Side-chain swaps in an antibody against a bacterial acetyltransferase

The target was a bacterial acetyltransferase: MDDAEIIIGNNVMFAPNVTISTAGHPVHPDLRHTQQQFSLPVIIEDGVWLGSGVIINPGVTIGKNSVIGAGSVVNRSIPPNVVAAGVPCRVLRDITDEDKNKYQIYTGQ

The starting antibody Fv, numbered sequentially along each chain, was: VH: QVQLQESGPGLVKPSETLSLTCTVSGSSLILLQMHWVRQPPGKGLEGLGVIYLGGETYYNSALMSRVTISKDNSKSQVSLKMSSLTAADTAVYYCARSKYGLTLDVWGQGTTVTVSS VL: DIQMTQSPSSLSASLGDRVTISCSASQGIDNWLNWYQQKPDGTVKLLIYYASRLQSGVPSRFSGSGSGTDYTLTISSLQPEDIATYYCQQDYKTPITFGGGTKLEIK

Modelled complex:
């Protein structure tokens, strides 16, 4: 098996200490005792925001515009336009127009 | 070149469970996001759901209680199961893939399913 | 789920005509809008993705435009092989959803 790719879309925001892994070992000890390893791609789509200390496991796709809360371990793919967090990471809610009004926004001027 | 081939029964009775298979060639299924889409006669396309690389599934909200999508990477097969069939489930069923986003850039030729007593 | 409304439902035009097909979403979708062509034999292929990007191998007479909720597919000069039904589809959220289709016939 060839080494898997990490694909990162446009306008992805990374907070500090994000870890992306494309390789792992099987859970069953009989397979680990033979030093077997797997490799799966990671895809981080356009506009995703990854919080501090997020860990992304092999084979995960994070859908466009989704927000991953700090400290999350993402072991399953996340659909677009959601807020997700936790260990293991779970979808918490959709991103909605109400999120436009939640914080004071600076335009970088 | 990725190619997709749907297969399954052409005729199924009401209240039974539909089982369809999409066979993927030209690429490893483990690298692909896979979708099922159907089209009733004379009507438009309806997405049924997606299965991601790691097996996560997201379904059409109107159908999610009846639809299951699964995959077997070793056989290069994606399956659709749909329970409690009615005549309204008569359609051409397509599988399709996406690599980035949910853009369906490769389609199977479709398989016709008729639900009739 | 995001509702996609497509118009017209059917259309007849002459060879060489400029054809436009409209698609409207029930909410903003930030250009995450795709167009598909379904030939009479049922074969489906991608034409346009991300509102305006032409898929590889698609003739340049096809183009897409729009923003927010409103999107348009244009065929600049209709050819005989363009007899088909055209669908828009949003990929902004799961589940993906399609417009109702526009059946294009040539006079």

All structures and binding outcomes here were predicted by computer rather than measured.

The first design made the swap heavy L53R, and the predicted effect was strongly negative. The leucine, in CDR-H2, had rested against target P41, whereas the arginine variant could not be placed reliably. Arginine was poorly tolerated in this background, and the starting antibody remained the parent.

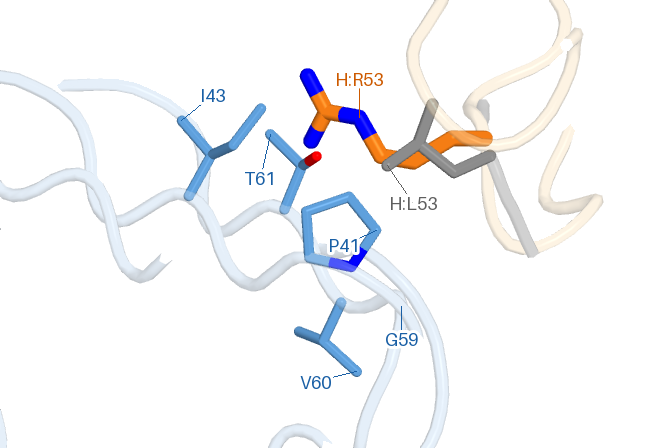
Heavy L53R on the parent's pose, with the old side chain gray, the new one orange and target residues, including P41 and T61, blue. Each close-up shows one of several predicted models, with close polar atoms joined by dashes; the discussion ignores those that don't recur across predictions.

Heavy G101S together with light P95Q came out far behind in the prediction. The glycine's backbone had hydrogen-bonded to target E45, while the proline had no lasting contact. No dependable pose emerged. Glycine and proline both shape loops, so either swap may have distorted its CDR3.

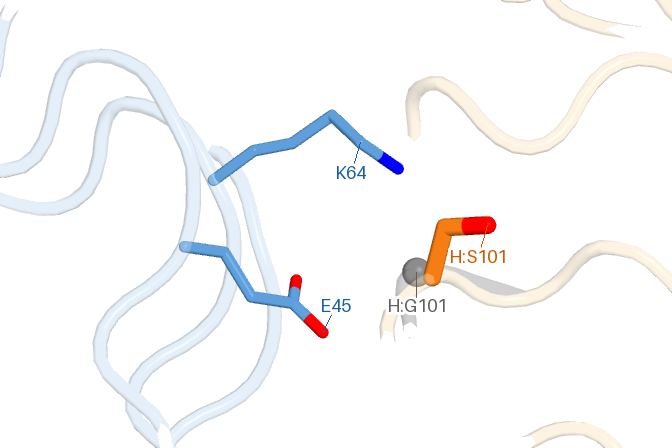
Heavy G101S on the parent's pose, near target E45 and K64.

Pairing heavy E56N with light D91E gave a large predicted loss. Heavy E56 had lain against target R76 and S77, and light D91 had formed a salt bridge with target K64. Removing one charge or extending the other's reach could have been responsible, but the new arrangement was too uncertain to tell.

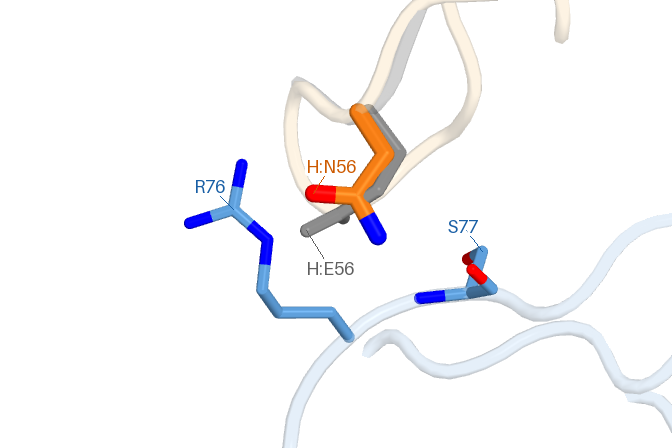
Heavy E56N on the parent's pose, beside target R76 and S77.

The next design combined heavy L102K and light D91N and was predicted to diminish binding sharply. It put a charge where leucine had met target P80 and neutralized the partner of target K64. Both were plausible liabilities, and no convincing complex formed in the model.

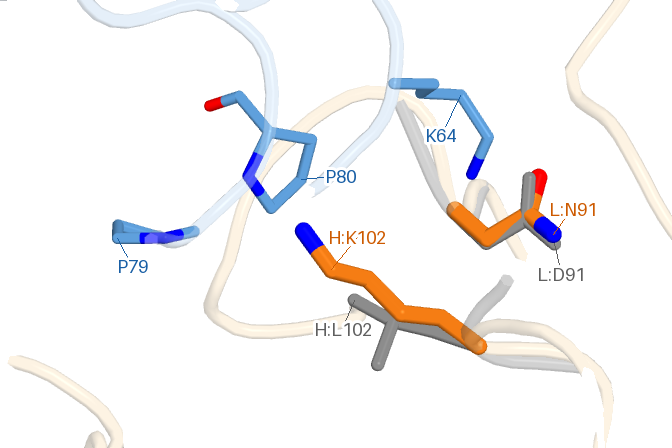
Heavy L102K and light D91N on the parent's pose, with target K64 and P80.

Light T94D, in CDR-L3, had a strongly negative predicted effect. Threonine had leaned on target P80, but the variant found no settled position. A proline ring probably offered too little to repay stripping water from a carboxylate.

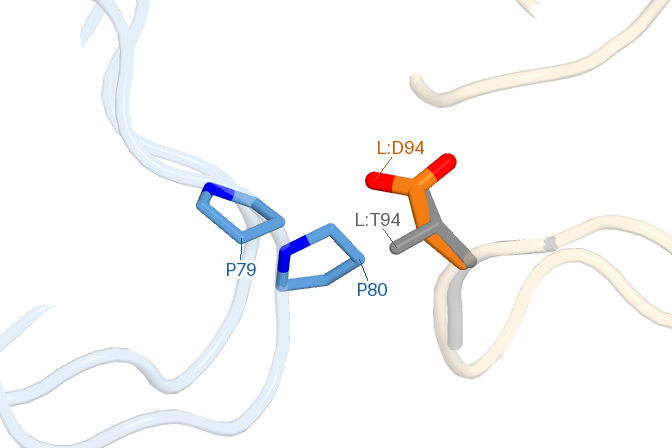
Light T94D on the parent's pose, by target P79 and P80.

Heavy L53R with light D30L came out ahead in the prediction and became the parent. Arginine kept the contact with target P41, reached target I43 and hydrogen-bonded to target T61, as heavy Q33 now also did. Target N81 lost its contact with light K93 and its backbone hydrogen bond with light Y92. Since heavy L53R alone had fared badly, light D30L made the difference in this pairing. The contacts did not explain how, because light residue 30 only grazed target N65 before and after.

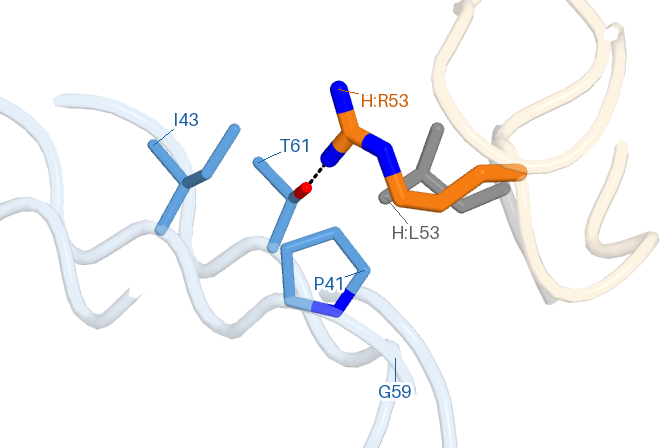
Heavy L53R among target P41, I43, G59 and T61.

A design carrying heavy E56L and light L30Y produced a large predicted loss. The glutamate had hydrogen-bonded to target S77, which a leucine side chain cannot do, and tyrosine added bulk near target N65. Without a trustworthy pose, the lost bonding was only a possible cause.

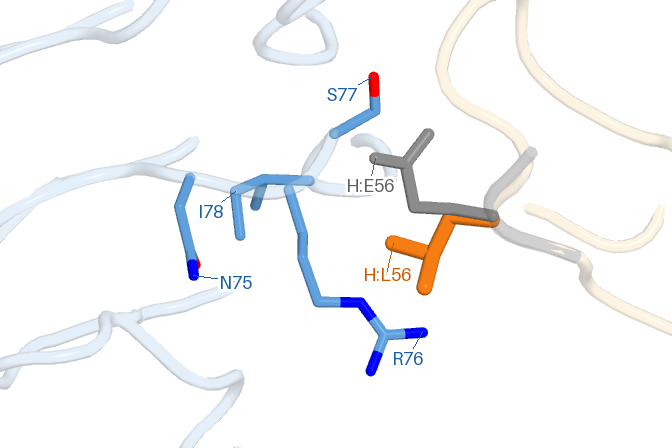
Heavy E56L on the parent's pose, near target R76 and S77.

Heavy Y52N plus light W32D fell far behind in the prediction. The tyrosine had covered target T61 and S77, and the tryptophan target D46 and K64. The variant's placement was unresolved, but it lacked both broad rings, and its new aspartate may have repelled target D46.

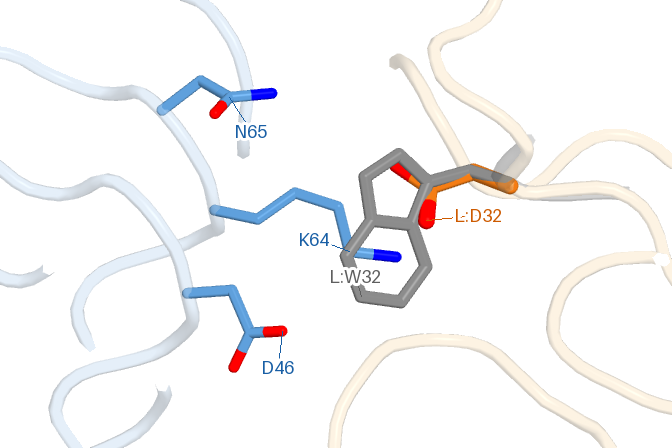
Light W32D on the parent's pose, with target D46, K64 and N65.

For heavy Q33Y with light W32T, the predicted effect was strongly negative. A bulky ring replaced the glutamine bonded to target T61, while a small side chain replaced the tryptophan against target D46 and K64. No reliable pose resulted. The repeated setback suggested that the tryptophan mattered, although it was never swapped alone.

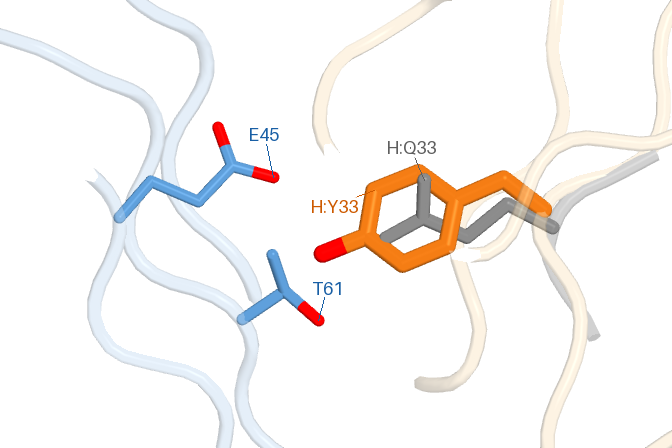
Heavy Q33Y on the parent's pose, near target E45 and T61.

Combining heavy E56D and light Y92M was predicted to boost binding, and both swaps were carried forward. The shorter acid formed a salt bridge with target R76 and kept the hydrogen bond to the backbone of target S77, giving up its other contacts with that serine. Methionine lost the tyrosine's hydrogen bond to target N81 and merely brushed the surface. The salt bridge was a plausible source of the gain, but neither swap was isolated.

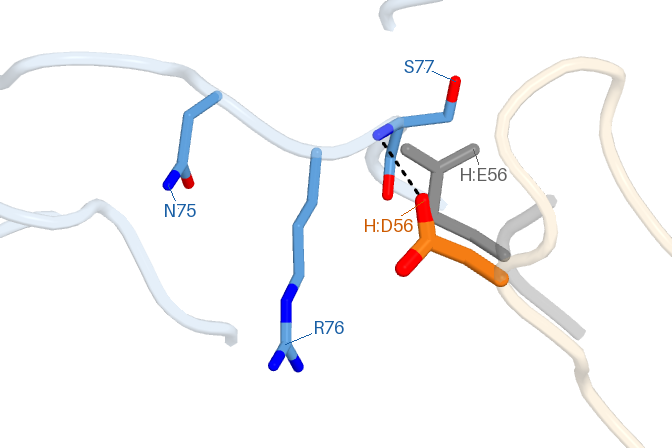
Heavy E56D beside target N75, R76 and S77.

Heavy Y100R, in CDR-H3, brought a predicted loss. Tyrosine had nestled against target I7, I43, E45 and D46, hydrogen-bonding to that aspartate's backbone and side chain. Arginine made only a salt bridge with target D46, apparently too little to replace the ring's close fit.

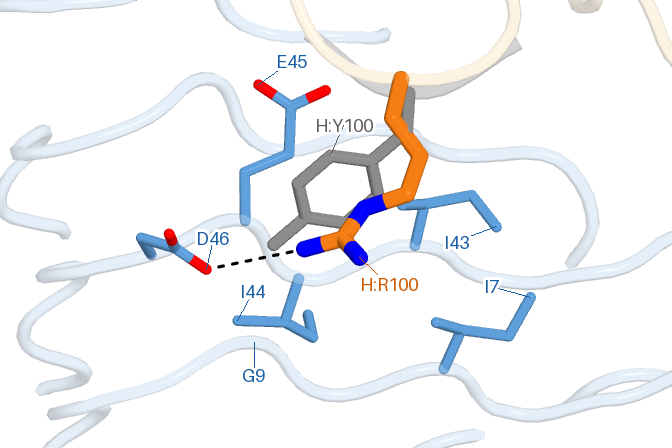
Heavy Y100R among target I7, I43, E45 and D46.

Heavy R53E and heavy G101H together were predicted to diminish binding greatly. Arginine had contacted target I43 and T61, and the glycine backbone had bonded to target E45. The new contacts were uncertain, leaving both charge reversal and crowding by histidine as possible explanations.

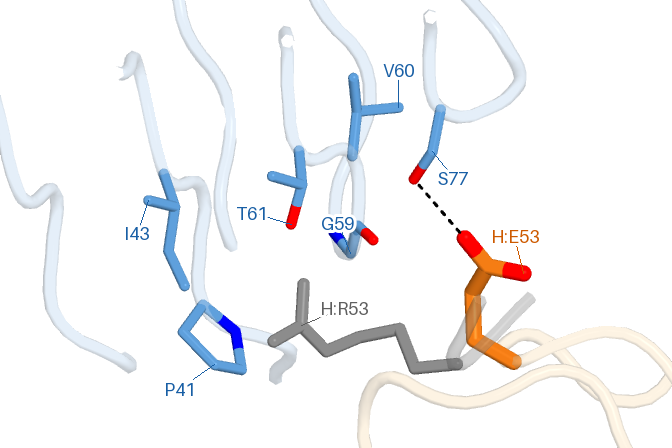
Heavy R53E near target P41, I43 and T61.

The design with heavy Y52F and heavy R53S came out far behind in the prediction. It removed the hydroxyl from the ring against target T61 and S77 and shortened the neighbor that had reached target I43 and T61. Either change might have loosened CDR-H2, but no credible pose was available to check.

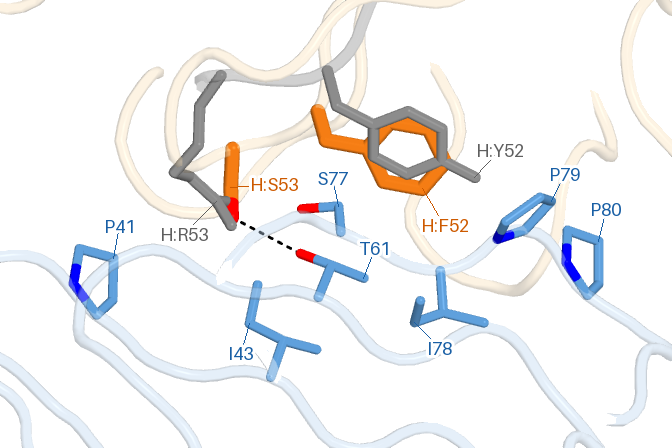
Heavy Y52F and R53S with target I43, T61 and S77.

Light D91N on its own caused a large predicted loss. Aspartate had held target K64 through a salt bridge and a backbone hydrogen bond, whereas the variant had no clear binding position. Because asparagine is similar in size but neutral, the charge probably mattered. This swap might also have sufficed to sink the earlier pairing with heavy L102K.

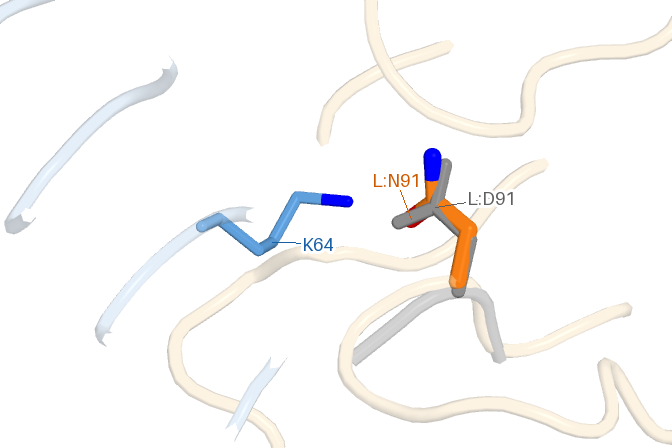
Light D91N on the parent's pose, beside target K64.

The predicted effect of heavy I30M with heavy R53V was negative. Methionine only skimmed target L40, where isoleucine had sat snugly. Valine touched target P41 but lacked arginine's contacts with target I43 and T61, and heavy L31 slipped off target P41. New hydrogen bonds from heavy G54 to target G59 and from heavy D56 to target S77 apparently did not compensate.

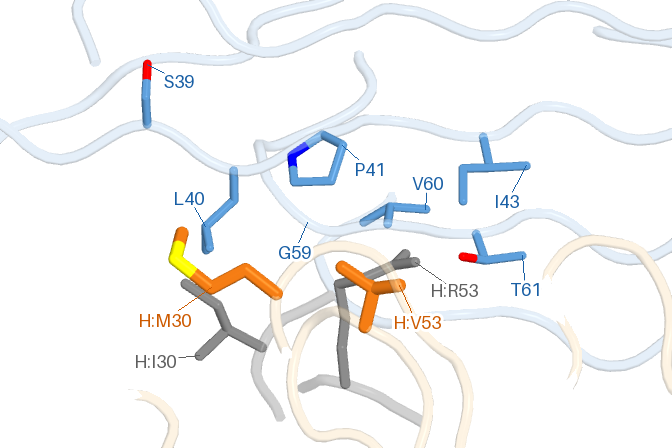
Heavy I30M and R53V near target L40, P41, I43 and T61.

Light T94I yielded a predicted gain and was kept. In this parent, threonine made only glancing contact with target P79 and P80, whereas isoleucine settled against the latter ring. Together with the loss from aspartate, this suggested a preference for a nonpolar side chain here.

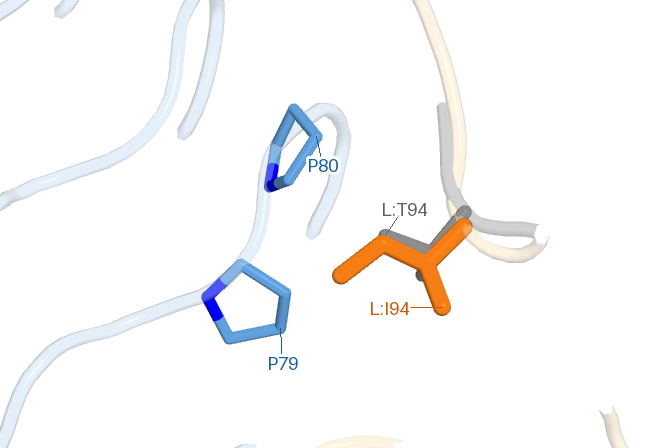
Light T94I beside target P79 and P80.

The best design carried heavy L53R and E56D with light D30L, Y92M and T94I. It came out far ahead of the start in the prediction, with moderate confidence in its modelled interface.

Its sequence was: VH: QVQLQESGPGLVKPSETLSLTCTVSGSSLILLQMHWVRQPPGKGLEGLGVIYRGGDTYYNSALMSRVTISKDNSKSQVSLKMSSLTAADTAVYYCARSKYGLTLDVWGQGTTVTVSS VL: DIQMTQSPSSLSASLGDRVTISCSASQGILNWLNWYQQKPDGTVKLLIYYASRLQSGVPSRFSGSGSGTDYTLTISSLQPEDIATYYCQQDMKIPITFGGGTKLEIK

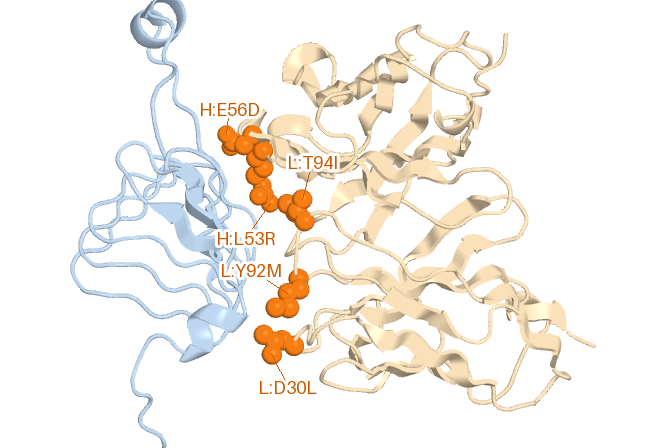
The whole final complex, with the target pale blue, the antibody pale orange and side chains that differ from the start as orange spheres.

Against this target, the predictions most clearly favored aspartate at light 91 for target K64, tyrosine at heavy 100 for the patch around target I43 and D46, and nonpolar isoleucine at light 94 for target P80. Paired swaps gave less direct support for a short acid at heavy 56 by target R76, aromatic rings at heavy 52 and light 32, glycine at heavy 101, and hydrophobic residues at heavy 30 and 102. Arginine at heavy 53, bonding to target T61 alongside heavy Q33, was favored only with light L30 present. The predictions argued against neutralizing light 91, placing charge against target P80, or trading a well-seated aromatic ring for a salt bridge alone.